# Fitting an antibody to the helices of FliT

How does an antibody bind a helical surface where oily side chains lie among charged ones? Covering nonpolar groups is favorable, but burying a charge without a partner is costly. The target posing this problem is the flagellar protein FliT from Vibrionaceae.

Target sequence: MSLDDVEVQMKHYIDSLEEFREVLFKRQLQWFELVEQQLDLMTPDKRREIAPYISEFNEDLAQLNTLIPNISEPLNHRLVLLRRYLNDD

Starting antibody Fv: VH: QVQLVQSGAEVKKPGSSVKVSCRASGGESDADNVSWVRQAPGQGLEWMGGIFPGIFFKHYAQKFQGRVTITADASTSTAYMELSSLRSEDTAVYYCARGLRTSDKLLRLLFYWGDYWGQGTLVTVSS VL: AIRMTQSPSSVSASVGDRVTITCRASQSISNGIAWYQQKPGKAPKLLIYSADTLQSGVPSRFSGSGSGTDFTLTISSLQPEDFATYYCQQVEFPLTTFGPGTKVDIK

The two are predicted to dock like this:
Amino acid sequence: MSLDDVEVQMKHYIDSLEEFREVLFKRQLQWFELVEQQLDLMTPDKRREIAPYISEFNEDLAQLNTLIPNISEPLNHRLVLLRRYLNDD
Amino acid sequence: QVQLVQSGAEVKKPGSSVKVSCRASGGESDADNVSWVRQAPGQGLEWMGGIFPGIFFKHYAQKFQGRVTITADASTSTAYMELSSLRSEDTAVYYCARGLRTSDKLLRLLFYWGDYWGQGTLVTVSS
Amino acid sequence: AIRMTQSPSSVSASVGDRVTITCRASQSISNGIAWYQQKPGKAPKLLIYSADTLQSGVPSRFSGSGSGTDFTLTISSLQPEDFATYYCQQVEFPLTTFGPGTKVDIK
Repeated sequence: MSLDDVEVQMKHYIDSLEEFREVLFKRQLQWFELVEQQLDLMTPDKRREIAPYISEFNEDLAQLNTLIPNISEPLNHRLVLLRRYLNDD
Repeated sequence: QVQLVQSGAEVKKPGSSVKVSCRASGGESDADNVSWVRQAPGQGLEWMGGIFPGIFFKHYAQKFQGRVTITADASTSTAYMELSSLRSEDTAVYYCARGLRTSDKLLRLLFYWGDYWGQGTLVTVSS
Repeated sequence: AIRMTQSPSSVSASVGDRVTITCRASQSISNGIAWYQQKPGKAPKLLIYSADTLQSGVPSRFSGSGSGTDFTLTISSLQPEDFATYYCQQVEFPLTTFGPGTKVDIK
């Protein structure tokens, strides 16, 4: 495997993480649409009863979305460093 | 025509808290989808957090986590932002912004793009 | 978190000039960005969203383009009312980040 092949594979892995993030976000939007629809059908008392469960689940989903950039950002930084090395000789 | 009207300027001491209100007027808004953005003198825009009450969702920027609380009251079409443990670097104009109204449901959940803004509330923190 | 840069940080221009402002993200952005105009003492005004969609009531001399990490706001023929500071804003749910701003001043 050449250094150029390594660079291509690093980019492929980073692109796969971004693709995964997009798929995850689409599923989360479908969840938010369902939740909004179901909450509109509930009485105010029922909405109050389930609010903490929905709120905490949504916060956990949002936290998942912040974790992916925290991992992909350093990976992309490593790719930038390799590209500079390859271009600088 | 929807307008967002914020509470008036405040002068606060370090260590205290401030609560800024943002009321939608003009009648028909679901102004419960609100972002809060601040701007220190001579500085850029800084997102603090946002709230989407229809799905029991809110999120804060990490910098403000633990100090900021954002709430909304649908019966009065009013959102609130409370910032505690104030310091001099919290001196800024605080804006509320309503997210983009659109029939595209994906863009509705991206409500952080503000199409209507409040007039701003100057909060001055001085000893 | 995704960092945003803007260039230039300031520009001096004359009425009628073509002004180009660039916003760059540290990672690819799938949702596009928004562009805002802000004048001193005023709230920001939304100009462009989704990278290239003009907000209602915004003059057609404003245009946006770009994808991935690089985005551009263009003012095709600068008018006196366009002297302001311009900000980009990215959204990657649940977070959003503004660029640091570009001040457009009269030459």

All structures and outcomes here are computed, not measured. Antibody residues carry H: for heavy chain or L: for light, and are numbered sequentially along each chain; target residues have no prefix. Each mutant is built from, and compared with, the best design so far, called the reference.

## The heavy-chain loops and the aromatic patch

What happens with H: isoleucine 55 to valine in CDR-H2, plus L: asparagine 31 to tryptophan in CDR-L1?

Prediction: Computed binding goes up, and this mutant becomes the reference. The smaller H:Val55 still lies against Phe32, Val35 and Glu36 and keeps its backbone hydrogen bond to Asn58. L:Asn31 only grazed Phe25, whereas L:Trp31 covers Phe25 and Leu29. The added nonpolar contact plausibly helps, though either replacement could be responsible.

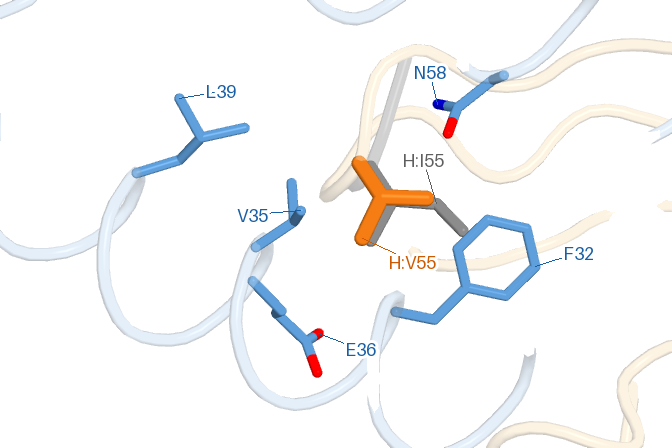
H: isoleucine 55 to valine near Phe32, Val35 and Glu36, with the old side chain gray, the new one orange and target residues blue. Each close-up shows one of several predicted models, with close polar atoms joined by dashes; the discussion ignores those that don't recur across predictions.

What about H: phenylalanine 56 to tyrosine, with H: arginine 108 to glutamate in CDR-H3?

Prediction: The modelled interaction gets weaker. H:Tyr56 retains the phenylalanine's contacts with Leu39, Ala51, Ile54 and Ser55 but loses Arg47. The salt bridge from H:Arg108 to Glu36 also disappears, as expected when both partners are acidic. Either loss could matter.

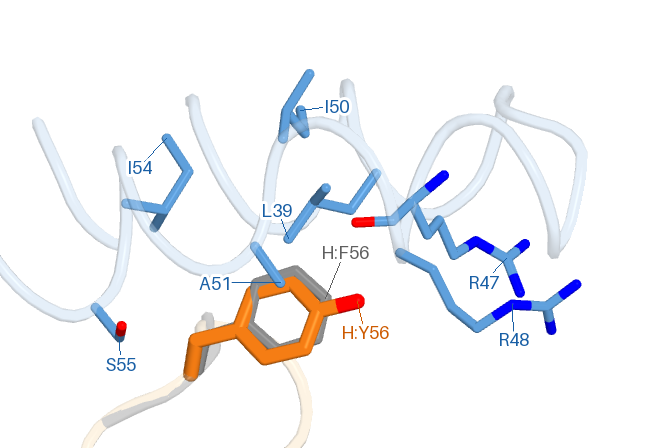
H: phenylalanine 56 to tyrosine among Leu39, Arg47, Ala51 and Ile54.

How does H: glycine 54 to methionine fare alongside H: arginine 108 to histidine?

Prediction: Computed binding is about level, and the reference stays. H:Met54 rests against Glu36, which glycine hardly reached, while H:His108 trades the salt bridge for a glancing contact. Gain and loss may cancel.

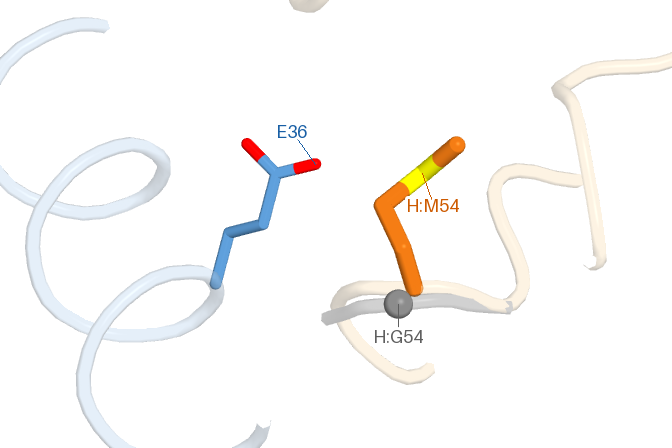
H: glycine 54 to methionine beside Glu36.

What follows from H: phenylalanine 56 to methionine, with L: phenylalanine 93 to tryptophan in CDR-L3?

Prediction: Computed binding drops sharply. In the reference, H:Phe56 sits by Leu39 and Ile54, while L:Phe93 meets Phe25, Gln28, Phe32 and Asn65. The mutant cannot be placed reliably, so its contacts are unknown. A flexible chain and a larger ring may fit these sites poorly.

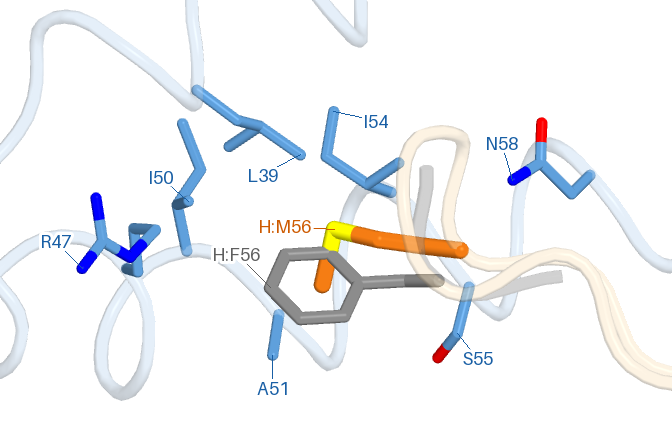
H: phenylalanine 56 to methionine, laid onto the reference pose near Leu39, Arg47 and Ile54.

And H: valine 55 to leucine, H: phenylalanine 56 to tyrosine and L: phenylalanine 93 to glycine together?

Prediction: A much weaker modelled interaction results, with no dependable arrangement of the complex. Glycine removes the ring that met Phe25 and Phe32 and loosens the backbone, but the bulkier CDR-H2 residues may contribute too.

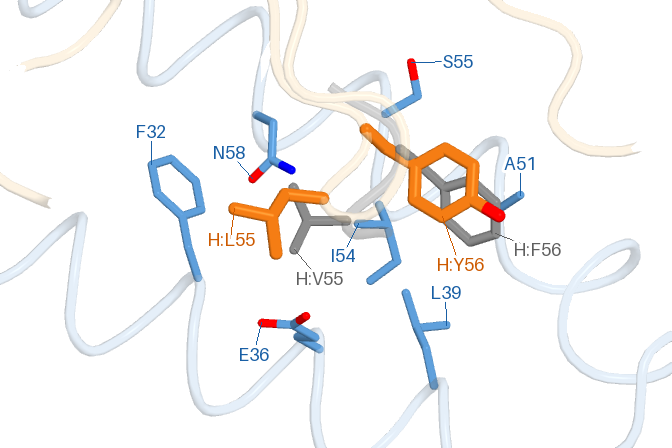
H: valine 55 to leucine and H: phenylalanine 56 to tyrosine near Phe32, Leu39 and Asn58.

What if L: phenylalanine 93 to glycine instead accompanies H: leucine 107 to isoleucine and H: leucine 110 to arginine in CDR-H3?

Prediction: Computed binding goes far down. The antibody shifts, and L:Gly93 only brushes Arg21 and Phe25. H:Ile107 reaches Phe32 and Glu33 where leucine had no lasting contact, and H:Arg110 exchanges packing against Leu29 for a salt bridge to Glu36. These new contacts apparently cannot repay the lost packing.

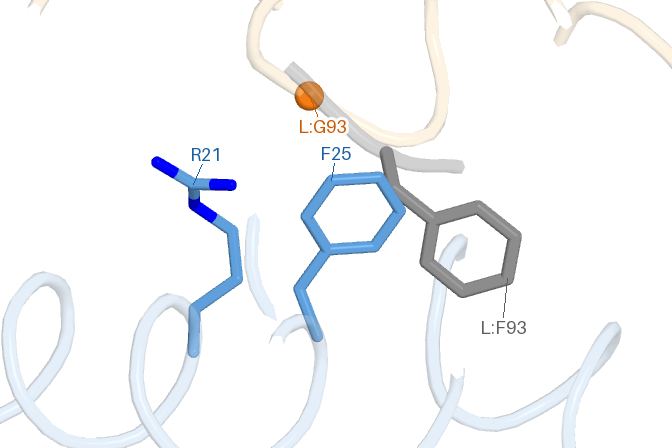
L: phenylalanine 93 to glycine near Arg21 and Phe25, with the old binder laid onto the new pose.

Where do H: valine 55 to alanine and H: phenylalanine 56 to isoleucine lead?

Prediction: The modelled interaction weakens greatly, and no trustworthy pose emerges. Both side chains shrink, so they may no longer fill the surface running from Phe32 and Val35 to Leu39 and Ile54.

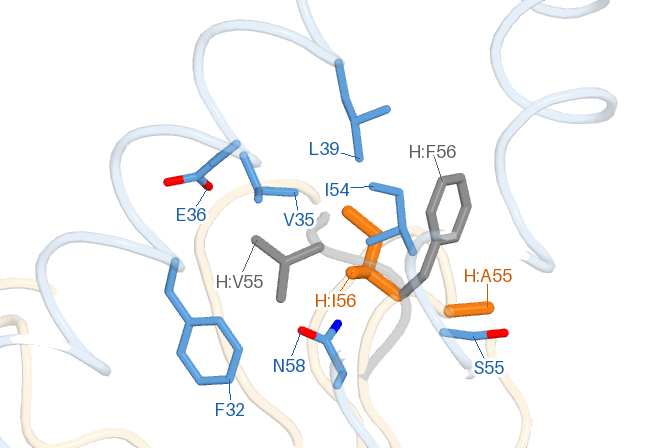
H: valine 55 to alanine and H: phenylalanine 56 to isoleucine, laid onto the reference pose near Phe32, Leu39 and Ile54.

## The light chain and the charged edge

What comes of L: serine 28 to threonine, L: tryptophan 31 to histidine and L: glutamate 92 to leucine?

Prediction: The modelled interaction gets stronger, and all three replacements enter the reference. L:Thr28 keeps a backbone hydrogen bond to Arg21 and adds a hydrogen bond to Glu18. L:His31 gives up Leu29 but stays against Phe25 and hydrogen-bonds to Glu22. L:Leu92 lies against Arg21, which the glutamate scarcely touched in the previous reference. Together they seem to suit an edge offering both carboxylates and the hydrocarbon stem of an arginine.

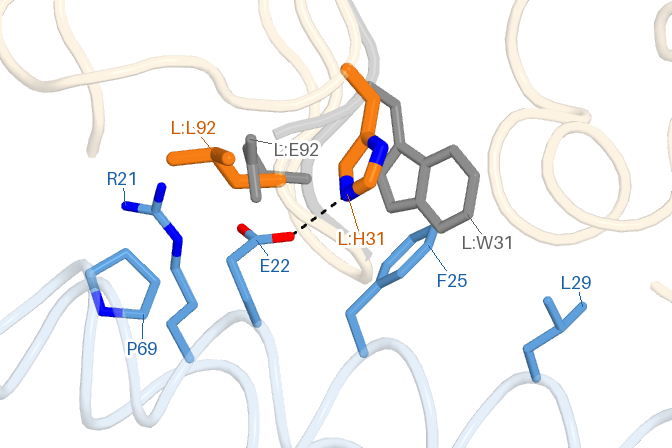
L: tryptophan 31 to histidine and L: glutamate 92 to leucine near Arg21, Glu22 and Phe25.

How does this reference respond to H: valine 55 to leucine with L: phenylalanine 93 to glycine?

Prediction: Computed binding falls steeply, leaving the pose uncertain. H:Phe56 is intact this time, so the remaining pair suffices for a large loss. The missing ring by Phe25 and Phe32 is a likely cause, although leucine could also crowd the valine's site.

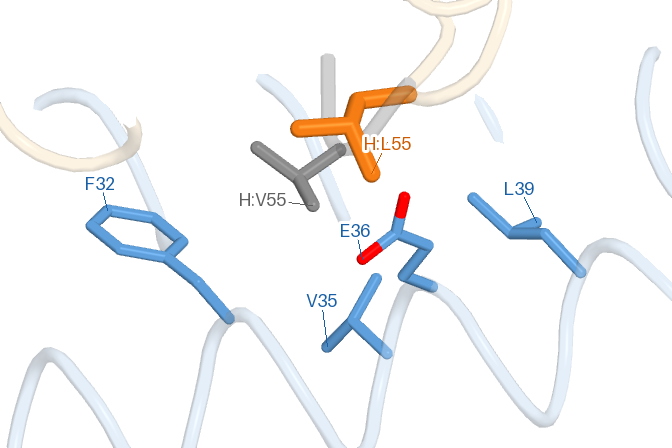
H: valine 55 to leucine beside Phe32, Val35, Glu36 and Leu39.

What about L: isoleucine 33 to leucine, L: leucine 92 to phenylalanine and L: leucine 95 to isoleucine?

Prediction: The modelled interaction is far weaker. L:Leu33, like its predecessor, makes no stable target contact, and L:Phe92 still meets Arg21. L:Ile95 keeps Thr66 but loses Pro69, while H:Phe56 loses its backbone hydrogen bond to Asn58. These modest changes do not readily explain so large a fall.

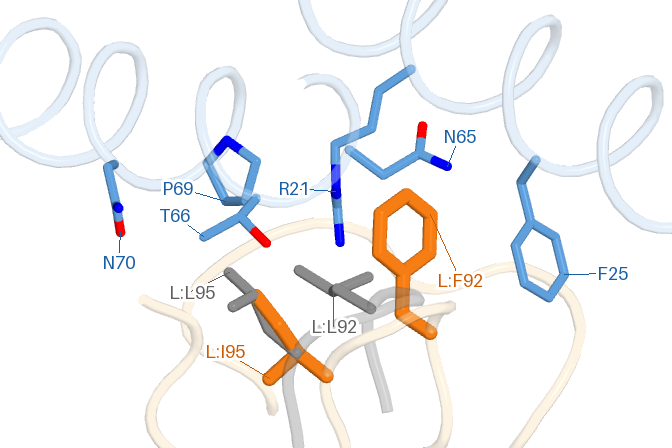
L: leucine 92 to phenylalanine and L: leucine 95 to isoleucine near Arg21, Thr66 and Pro69.

And L: leucine 92 to phenylalanine paired with L: phenylalanine 93 to glycine?

Prediction: Computed binding goes down heavily, and the antibody has no reliable placement. The ring effectively moves one position along the loop. Since L:Leu92 faces Arg21, a ring there probably cannot replace one facing Phe25 and Phe32.

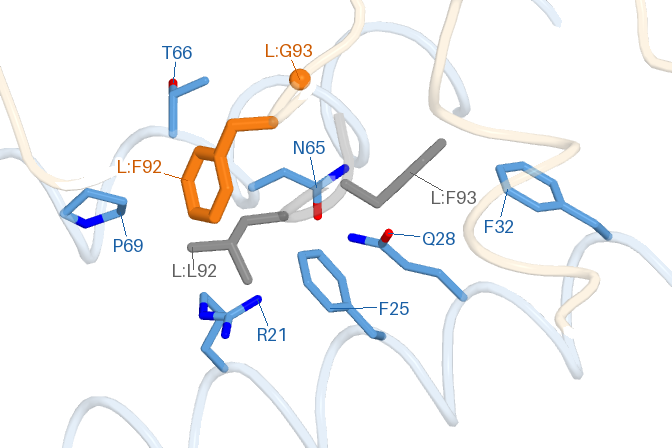
L: leucine 92 to phenylalanine and L: phenylalanine 93 to glycine near Arg21, Phe25 and Phe32.

## Around the nonpolar center

What do H: glycine 54 to lysine and H: phenylalanine 56 to tyrosine do together?

Prediction: The modelled interaction is essentially unchanged, so neither replacement is kept. H:Lys54 forms a salt bridge with Glu36, which glycine only skimmed. Meanwhile H:Tyr56 again loses Arg47, and H:Phe52 leaves Glu36. The charge pair may offset these losses, or each effect may be small.

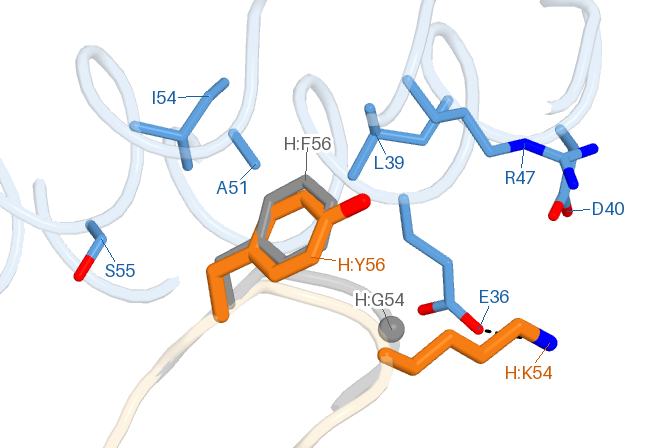
H: glycine 54 to lysine and H: phenylalanine 56 to tyrosine near Glu36, Leu39 and Arg47.

What is the effect of H: leucine 107 to isoleucine with L: proline 94 to phenylalanine?

Prediction: Computed binding goes down. Neither H:Leu107 nor H:Ile107 holds a steady contact here. L:Pro94 sat against Ala62, Asn65 and Thr66, whereas L:Phe94 turns to Phe25, Leu29 and Phe32, and H:Phe52 loses Phe32 and Glu36. The new ring may compete for occupied surface while sacrificing proline's rigidity.

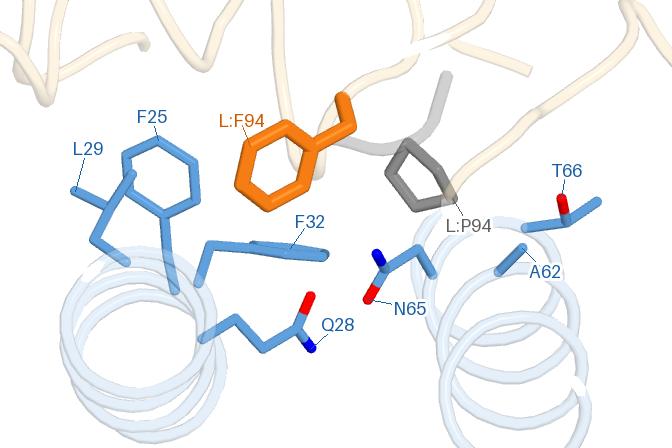
L: proline 94 to phenylalanine among Phe25, Phe32, Ala62 and Thr66.

How about H: lysine 105 to leucine and L: leucine 92 to tyrosine?

Prediction: The modelled interaction becomes much weaker. H:Leu105 still touches Glu33, but offers that acid no positive charge. L:Tyr92 swaps packing against Arg21 for a hydrogen bond to Glu22, and H:Leu109 loses Phe25 and Gln28. Poorer charge matching and lost packing may both count.

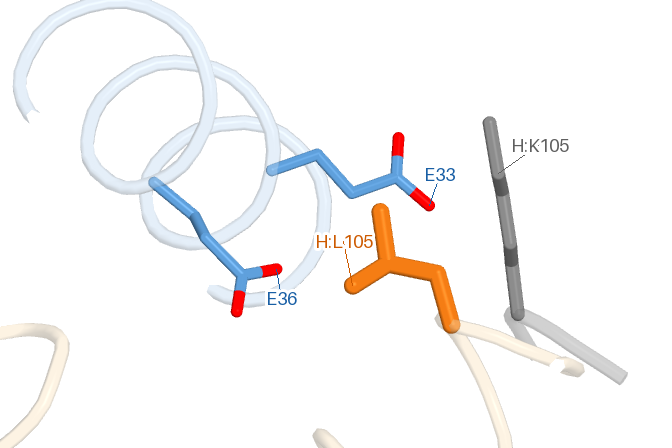
H: lysine 105 to leucine near Glu33 and Glu36, with the old binder laid onto the new pose.

What happens when H: valine 55 to isoleucine joins H: phenylalanine 56 to tyrosine?

Prediction: There is a large drop in computed binding. H:Ile55 makes the same contacts as valine, but H:Tyr56 loses both Arg47 and the backbone hydrogen bond to Asn58. H:Phe52 also leaves Phe32 and Glu36. Because tyrosine was tolerated beside H:Lys54 and H:Val55, its effect may depend on its neighbors.

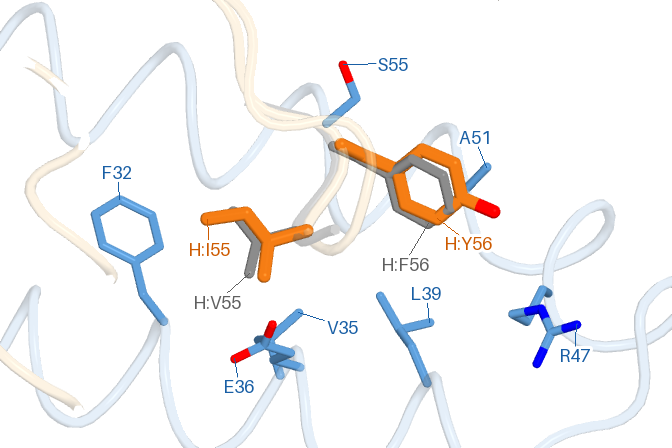
H: valine 55 to isoleucine and H: phenylalanine 56 to tyrosine near Phe32, Glu36 and Arg47.

## The whole interface

The best design carries H:Val55, L:Thr28, L:His31 and L:Leu92, and its predicted binding is far stronger than that of the starting antibody.

Final sequence: VH: QVQLVQSGAEVKKPGSSVKVSCRASGGESDADNVSWVRQAPGQGLEWMGGIFPGVFFKHYAQKFQGRVTITADASTSTAYMELSSLRSEDTAVYYCARGLRTSDKLLRLLFYWGDYWGQGTLVTVSS VL: AIRMTQSPSSVSASVGDRVTITCRASQTISHGIAWYQQKPGKAPKLLIYSADTLQSGVPSRFSGSGSGTDFTLTISSLQPEDFATYYCQQVLFPLTTFGPGTKVDIK

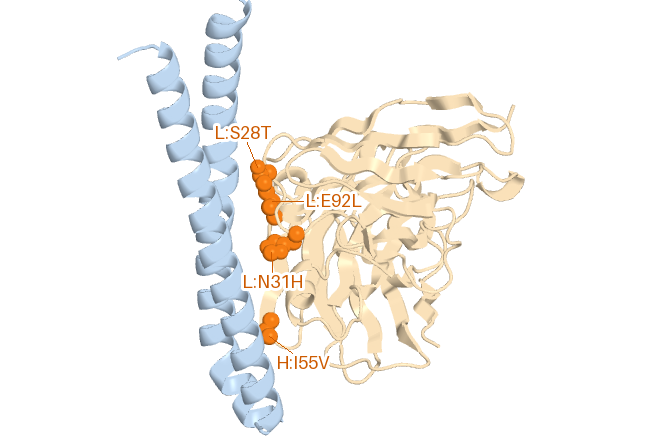
The final complex, with the target pale blue, the binder pale orange and side chains that differ from the start as orange spheres.

What does this target want? The predictions favor a closely fitted nonpolar center: compact H:Val55 against Phe32 and Val35, H:Phe56 by Leu39 and Ile54, and backbone hydrogen bonds from both to Asn58. L:Phe93 and H:Leu109 cover Phe25 and Phe32, while L:Pro94 and L:Leu95 lie around Thr66.

At the edges, they favor hydrogen-bonding L:Thr28 and L:His31 opposite Glu18 and Glu22, and aliphatic L:Leu92 against Arg21. Positive H:Lys105 and H:Arg108 remain beside Glu33 and Glu36.

They disfavor mutants that replace L:Phe93 with glycine, put aromatic rings in place of L:Leu92 or L:Pro94, remove the ring of H:Phe56, or resize H:Val55 and H:Phe56 together. Since every mutant combines replacements, each preference for a single position remains an inference.